The target was bacterial 2-amino-4-hydroxy-6-hydroxymethyldihydropteridine pyrophosphokinase.

Target sequence: MSDAPHTVYLSLGSNLGDREALLDHALDLLRGNAGTIAAVSGTYETEPWPPGADQPMFLNLAAELVTQFSPEELMTRILQVEQVLGRVREKKWAPRTIDIDILFFDDRVIHSDTLHIPHPHIAERAFVLEPLYEIAPDFTHPEAGETVSEMLRKYREQPNRTS

Starting minibinder sequence: QSEEEEERREIMKRIEILIEMLPAILQRAAEAEEEERRRARRGGGSREARERRRRQRRRKYNLMRMIAARLIKLIRELIRALQ

The two are predicted to dock like this:
Amino acid sequence: MSDAPHTVYLSLGSNLGDREALLDHALDLLRGNAGTIAAVSGTYETEPWPPGADQPMFLNLAAELVTQFSPEELMTRILQVEQVLGRVREKKWAPRTIDIDILFFDDRVIHSDTLHIPHPHIAERAFVLEPLYEIAPDFTHPEAGETVSEMLRKYREQPNRTS
Amino acid sequence: QSEEEEERREIMKRIEILIEMLPAILQRAAEAEEEERRRARRGGGSREARERRRRQRRRKYNLMRMIAARLIKLIRELIRALQ
Repeated sequence: MSDAPHTVYLSLGSNLGDREALLDHALDLLRGNAGTIAAVSGTYETEPWPPGADQPMFLNLAAELVTQFSPEELMTRILQVEQVLGRVREKKWAPRTIDIDILFFDDRVIHSDTLHIPHPHIAERAFVLEPLYEIAPDFTHPEAGETVSEMLRKYREQPNRTS
Repeated sequence: QSEEEEERREIMKRIEILIEMLPAILQRAAEAEEEERRRARRGGGSREARERRRRQRRRKYNLMRMIAARLIKLIRELIRALQ
């Protein structure tokens, strides 16, 4: 770690197998391969997406990662962690042992064929906003200009949303 | 030519990352095994509570073994892809 570290926020989810153990192992592998885990939220149990899918409930959490890796190198390492934890998808919309998403990478904005940072659906997902609020309520979305607190409040104020 | 070289470089990078994961997985497995031995000696609590904790520890240990086996399998597959 020779350069200034990057602050990254991750969303982790699991709805297949021993969900708590898989999330714990995911954090351990990230600590050994991606950087230092500075904060971890509690776990939140949520319904699968899309609504009405015949799949088990998700267990979700958010994590703060401090890393020296570029966004692209970090994504490569995340994909390897997912693969090691048994993420094999032969069919669309199948249950998943583990999902790890990059929500924010410092204040960077990246929109390429392979990488979208900030994650495009943060403001629309309670299972992202609620855990993230626990560890980073004052963090400001670099495109929207709103804090996590503000995004969660707006999410909850919408009449067609429940949580 | 240059696409083939880039592909080989990416495969080698993936192998390096997977190998870096081995110490953490092995250390977690060793810690879980030591914890199992230590708690088996103590035997505290009700019979029902002890059995529940024993099953939970065994499931976690089995999951770690599966993760280690998958890691090794992935490394072998990537090495085969190089030649």

All structures and outcomes described here are computed predictions, plausible but not verified by measurement.

The first mutant, Ala24→Ile, was predicted to bind more strongly than the starting design. Ala24, in the binder's first helix, had made no lasting contact, whereas isoleucine reached target Asp28, Leu29 and Gly32, probably filling unused space with nonpolar bulk. Binder Arg14 and Glu20 also gained hydrogen bonds to target Gln80 and Asn33, respectively. This became the working design.

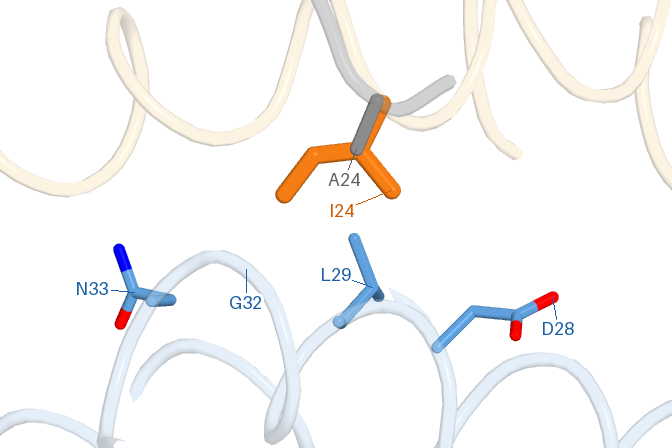
Ala24→Ile, with the old side chain gray, the new one orange, and target Asp28, Leu29, Gly32 and Asn33 blue. In every panel, a dashed line is a polar contact in that particular model; the text counts only contacts that most of the models share.

With Ile67→Tyr and Arg70→Lys in the second helix, modelled binding was worse than the working design's. Tyrosine kept isoleucine's contacts with target His25 and Leu85 and added Leu22, which binder Leu63 lost. Lysine only grazed target Val84 and Gly86, where arginine had rested. Either crowding by the ring or the shorter reach of lysine could have been responsible.

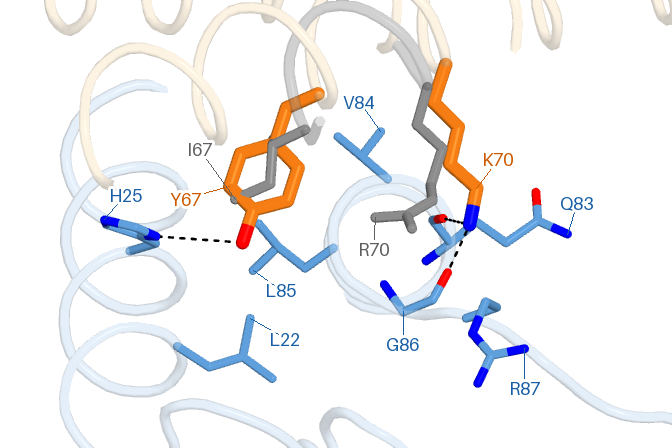
Ile67→Tyr and Arg70→Lys beside target Leu22, His25, Val84, Leu85 and Gly86.

Carrying Leu63→Tyr, the binder was expected to attach less firmly. This second-helix leucine had lain against target Ala21, Leu22 and His25, but tyrosine kept only His25, and binder Ile67 lost its own contact with that histidine. The larger, rigid ring apparently fitted this patch poorly.

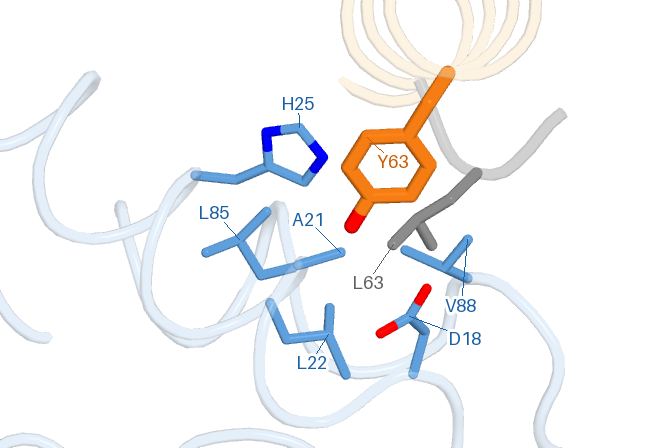
Leu63→Tyr near target Ala21, Leu22 and His25.

The affinity of the Met21→Tyr, Arg28→Lys mutant was estimated to be far below that of the working design. In the first helix, tyrosine retained methionine's contacts with target Leu29, Asn33, Gln80 and Val81, adding Val84 and hydrogen bonds to Asn33 and the Arg77 backbone. However, binder Arg14 lost its hydrogen bonds to target Gln80 and Gln83, perhaps because the ring shifted the helix. Lysine, like arginine, paired with target Asp28.

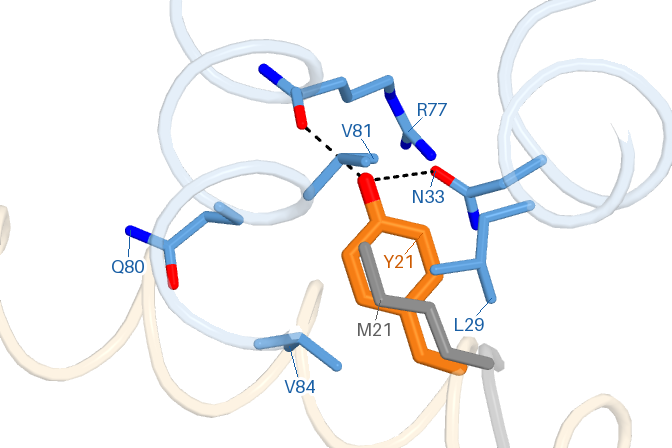
Met21→Tyr among target Leu29, Asn33, Arg77, Gln80, Val81 and Val84.

When given Lys73→Met, the binder was predicted to bind about as strongly as before, and the change was not kept. Neither side chain at this second-helix position touched the target consistently. The hydrogen bond from binder Arg14 to target Gln80 disappeared, suggesting that this bond mattered little.

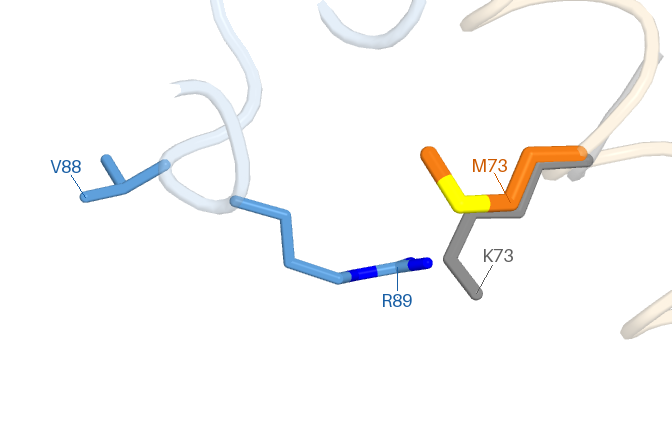
Lys73→Met with target Val88 and Arg89.

With Leu74→Glu in place, computed binding was much worse. Leucine, in the second helix, had covered target Gln83 and Val84. Glutamate hydrogen-bonded to Gln83 but left Val84, as did binder Arg70. A charged group was probably a poor substitute for nonpolar cover over the valine.

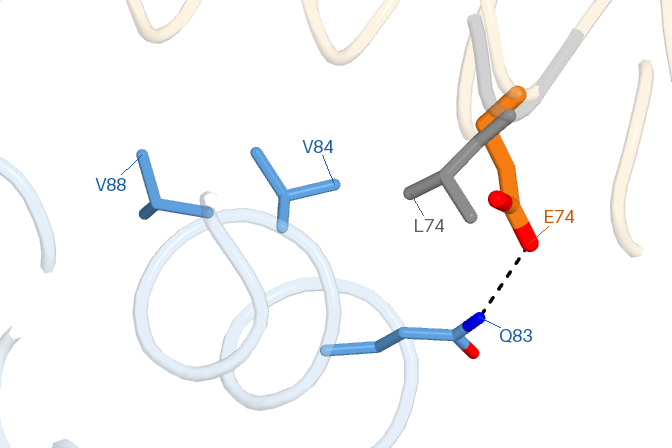
Leu74→Glu beside target Gln83, Val84 and Val88.

Carrying Met64→Leu and Ile67→Met, the binder was expected to attach more firmly. Leucine took over methionine's contact with target His25. One helical turn along, Met67 kept isoleucine's contacts with target His25 and Leu85 and also reached Val84. Its flexible chain may have followed the surface more closely, although neither change was tested alone. Both entered the working design.

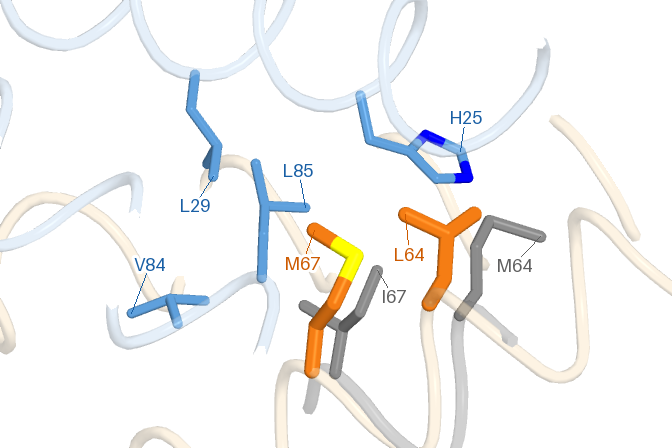
Met64→Leu and Ile67→Met with target His25, Leu29, Val84 and Leu85.

The Ile24→Asn mutant's estimated affinity was much lower than the working design's. Isoleucine had sat against target Leu29 and Gly32, while asparagine merely brushed Gly32. Together with the earlier alanine comparison, this suggested that the position needed both size and nonpolar character.

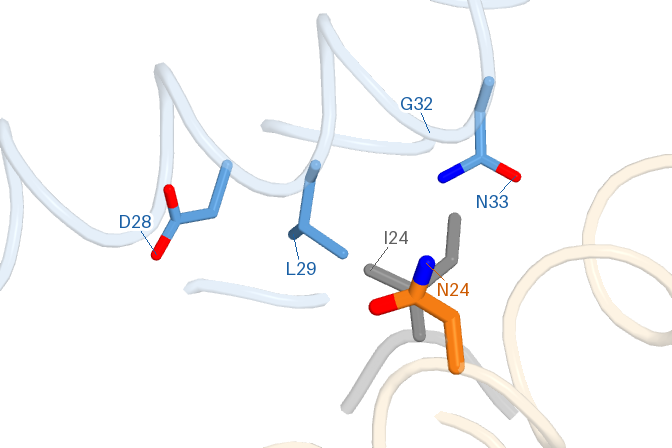
Ile24→Asn near target Asp28, Leu29, Gly32 and Asn33.

Changed by Met21→Leu and Arg28→Lys, the binder was predicted to bind more strongly, and both changes joined the working design. Leucine met the same target residues as methionine: Leu29, Asn33, Gln80 and Val81. Lysine preserved the salt bridge to target Asp28 and also lay against that residue, while binder Ile17 gained target Thr76. Lys28 had also appeared in the much poorer Tyr21 mutant, so the contrast probably reflected leucine's compact shape, though positions 64 and 67 had changed in between.

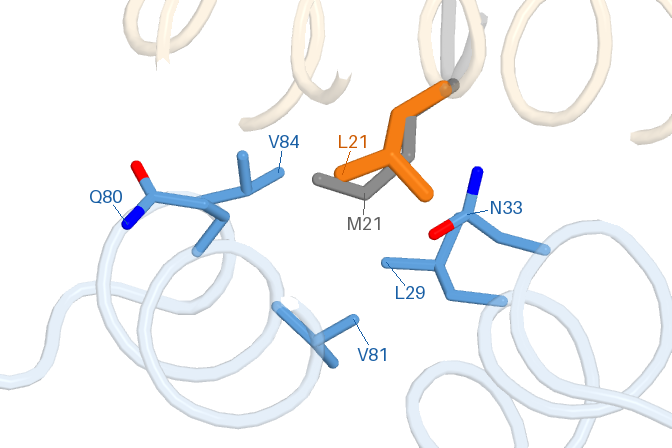
Met21→Leu among target Leu29, Asn33, Gln80 and Val81.

With Ile25→Thr and Met66→Glu in place, modelled binding was worse. In the first helix, threonine gave up isoleucine's contact with target Leu29 to touch and hydrogen-bond with target His25. Binder Met67 also lost target Leu29 and Val84, and binder Leu63 lost target His25. Position 66 made no stable contact in either form, so disturbed nonpolar packing around position 25 seemed the likelier cause.

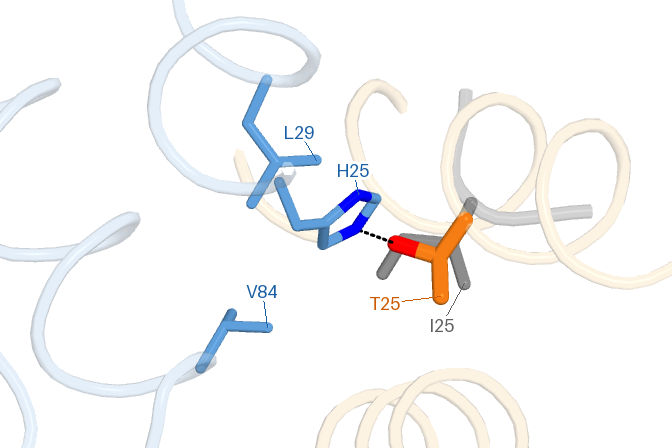
Ile25→Thr beside target His25, Leu29 and Val84.

Carrying Gln56→Lys and Lys73→Glu in its second helix, the binder was expected to attach about equally firmly, and the working design stayed as it was. Lys56 formed a salt bridge with target Glu20, which glutamine had only skimmed, while position 73 remained out of steady contact. Salt bridges exposed to water often contribute little, which may have applied here.

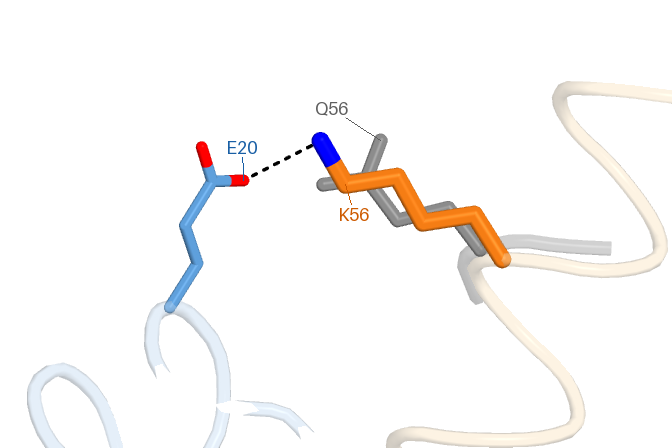
Gln56→Lys with target Glu20.

Affinity for the Glu20→Val, Met67→Glu mutant was estimated to be far lower than for the working design. Binder Glu20 had made a hydrogen bond to target Asn33 and a salt bridge to Arg77, while Met67 had contacted target His25, Leu29, Val84 and Leu85. The mutant could not be placed reliably, leaving its contacts unknown. Removing the polar links or putting a charge into a largely nonpolar patch could each have hurt.

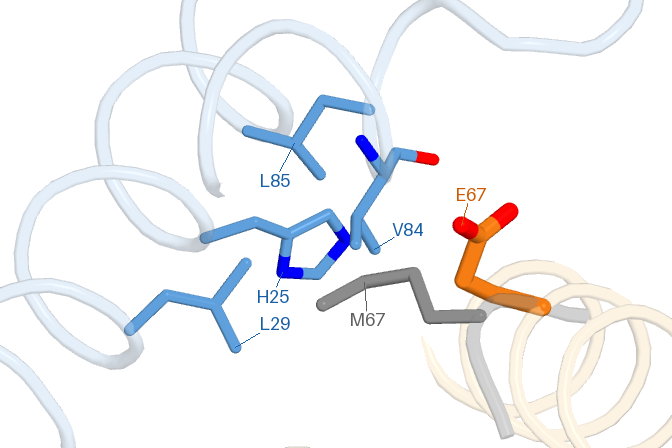
Met67→Glu with target His25, Leu29, Val84 and Leu85.

After Arg14→Ile and Lys60→Ser, the binder was predicted to bind much less strongly. In the first helix, Arg14 had rested on target Gln80 and hydrogen-bonded to Gln83. In the second, Lys60 had lain along target Ala21 and His25 and formed a salt bridge with Asp24. No dependable complex emerged, but neither shorter, uncharged replacement seemed able to reproduce these interactions.

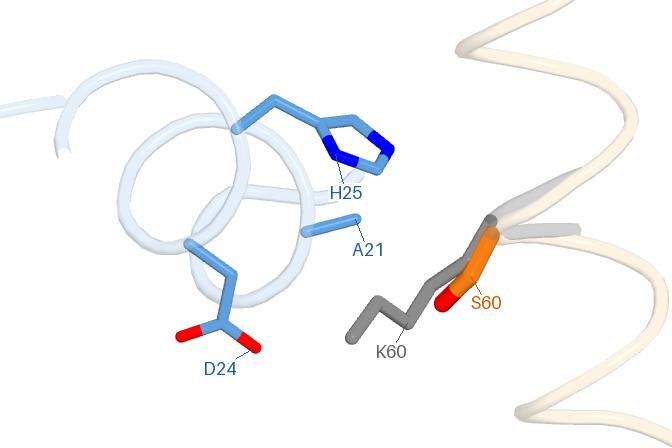
Lys60→Ser overlaid on the working design's pose, near target Ala21, Asp24 and His25.

With Leu18→Gln and Arg70→Gln in place, computed binding was worse. Leu18, in the first helix, had scarcely reached target Gln80 and Val84. Its replacement hydrogen-bonded to Gln80, while Gln70 exchanged arginine's contacts with target Val84 and Gly86 for Val88. Binder Arg14 lost its bond to target Gln83, and binder Leu21 lost target Val81. These losses apparently outweighed the new hydrogen bond.

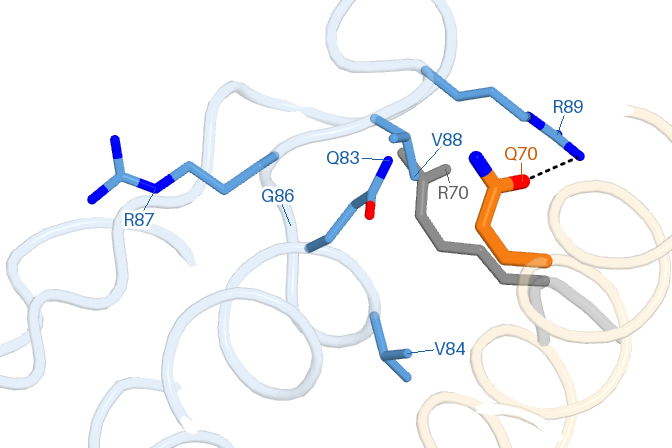
Arg70→Gln near target Val84, Gly86 and Val88.

Carrying Leu64→Gln and Arg70→Leu, the binder was expected to attach far less firmly. Leu64 had leaned on target His25, and Arg70 on target Val84 and Gly86. The mutant's placement was too uncertain for contacts to explain the result. Added polarity at 64, or lost length and charge at 70, may have contributed.

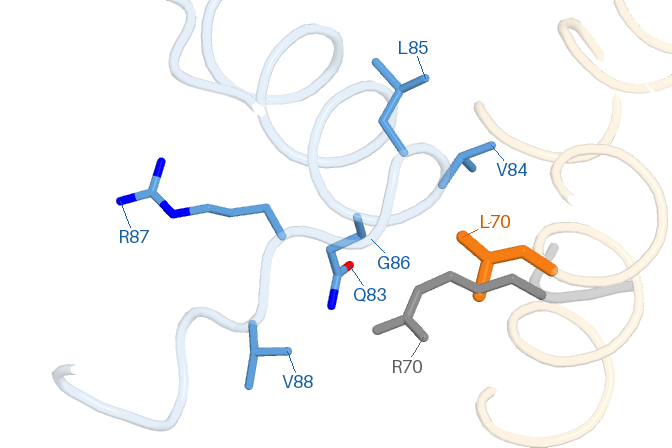
Arg70→Leu overlaid on the working design's pose, near target Val84, Gly86 and Val88.

The Arg14→Ile, Arg54→Ile mutant's affinity was estimated to be far below the working design's. Again, no trustworthy bound arrangement was found. Arg54, in the second helix, had lacked a lasting contact, whereas Arg14 had engaged target Gln80 and Gln83. Both mutants containing Ile14 fared badly, which pointed to the loss of Arg14, although that change was never isolated.

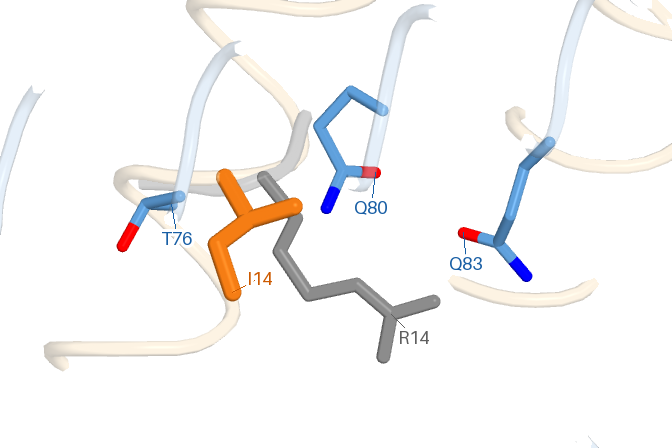
Arg14→Ile overlaid on the working design's pose, near target Thr76, Gln80 and Gln83.

The best design overall carried Met21→Leu, Ala24→Ile, Arg28→Lys, Met64→Leu and Ile67→Met. It was predicted to bind far better than the starting design, and its interface was modelled with confidence.

Final sequence: QSEEEEERREIMKRIEILIELLPIILQKAAEAEEEERRRARRGGGSREARERRRRQRRRKYNLLRMMAARLIKLIRELIRALQ

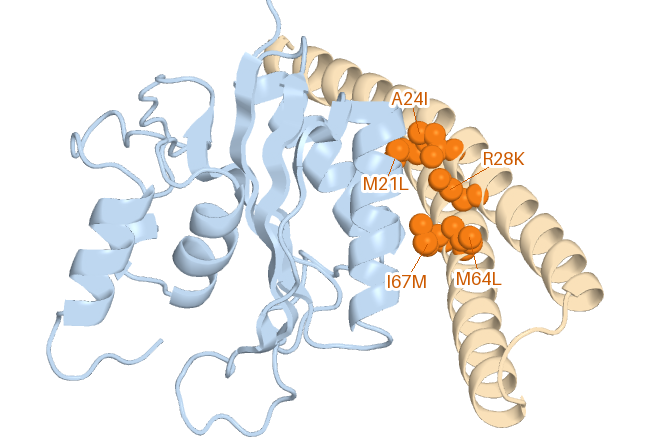
The final complex, with the target pale blue, the binder pale orange and the side chains that differ from the start as orange spheres.

The predictions favored medium-sized nonpolar side chains over the target surface around His25, Leu29, Val81, Val84 and Leu85. The binder's first helix supplied Leu21, Ile24 and Ile25, and its second supplied Leu63, Leu64, Met67, Leu71 and Leu74. Single changes supported Ile24, Leu63 and Leu74 most directly, while Leu71 was never varied.

Around this core, the predictions favored long charged binder residues: Arg14 by target Gln80 and Gln83, Glu20 by target Asn33 and Arg77, Lys28 by target Asp28, Lys60 by target Asp24, and Arg70 over target Val84 and Gly86. The evidence for these came from paired changes. Mutants with tyrosine at 21, 63 or 67, or with polar or charged residues in the core, were disfavored even when they gained hydrogen bonds. The changes at peripheral positions 56 and 73 made little predicted difference.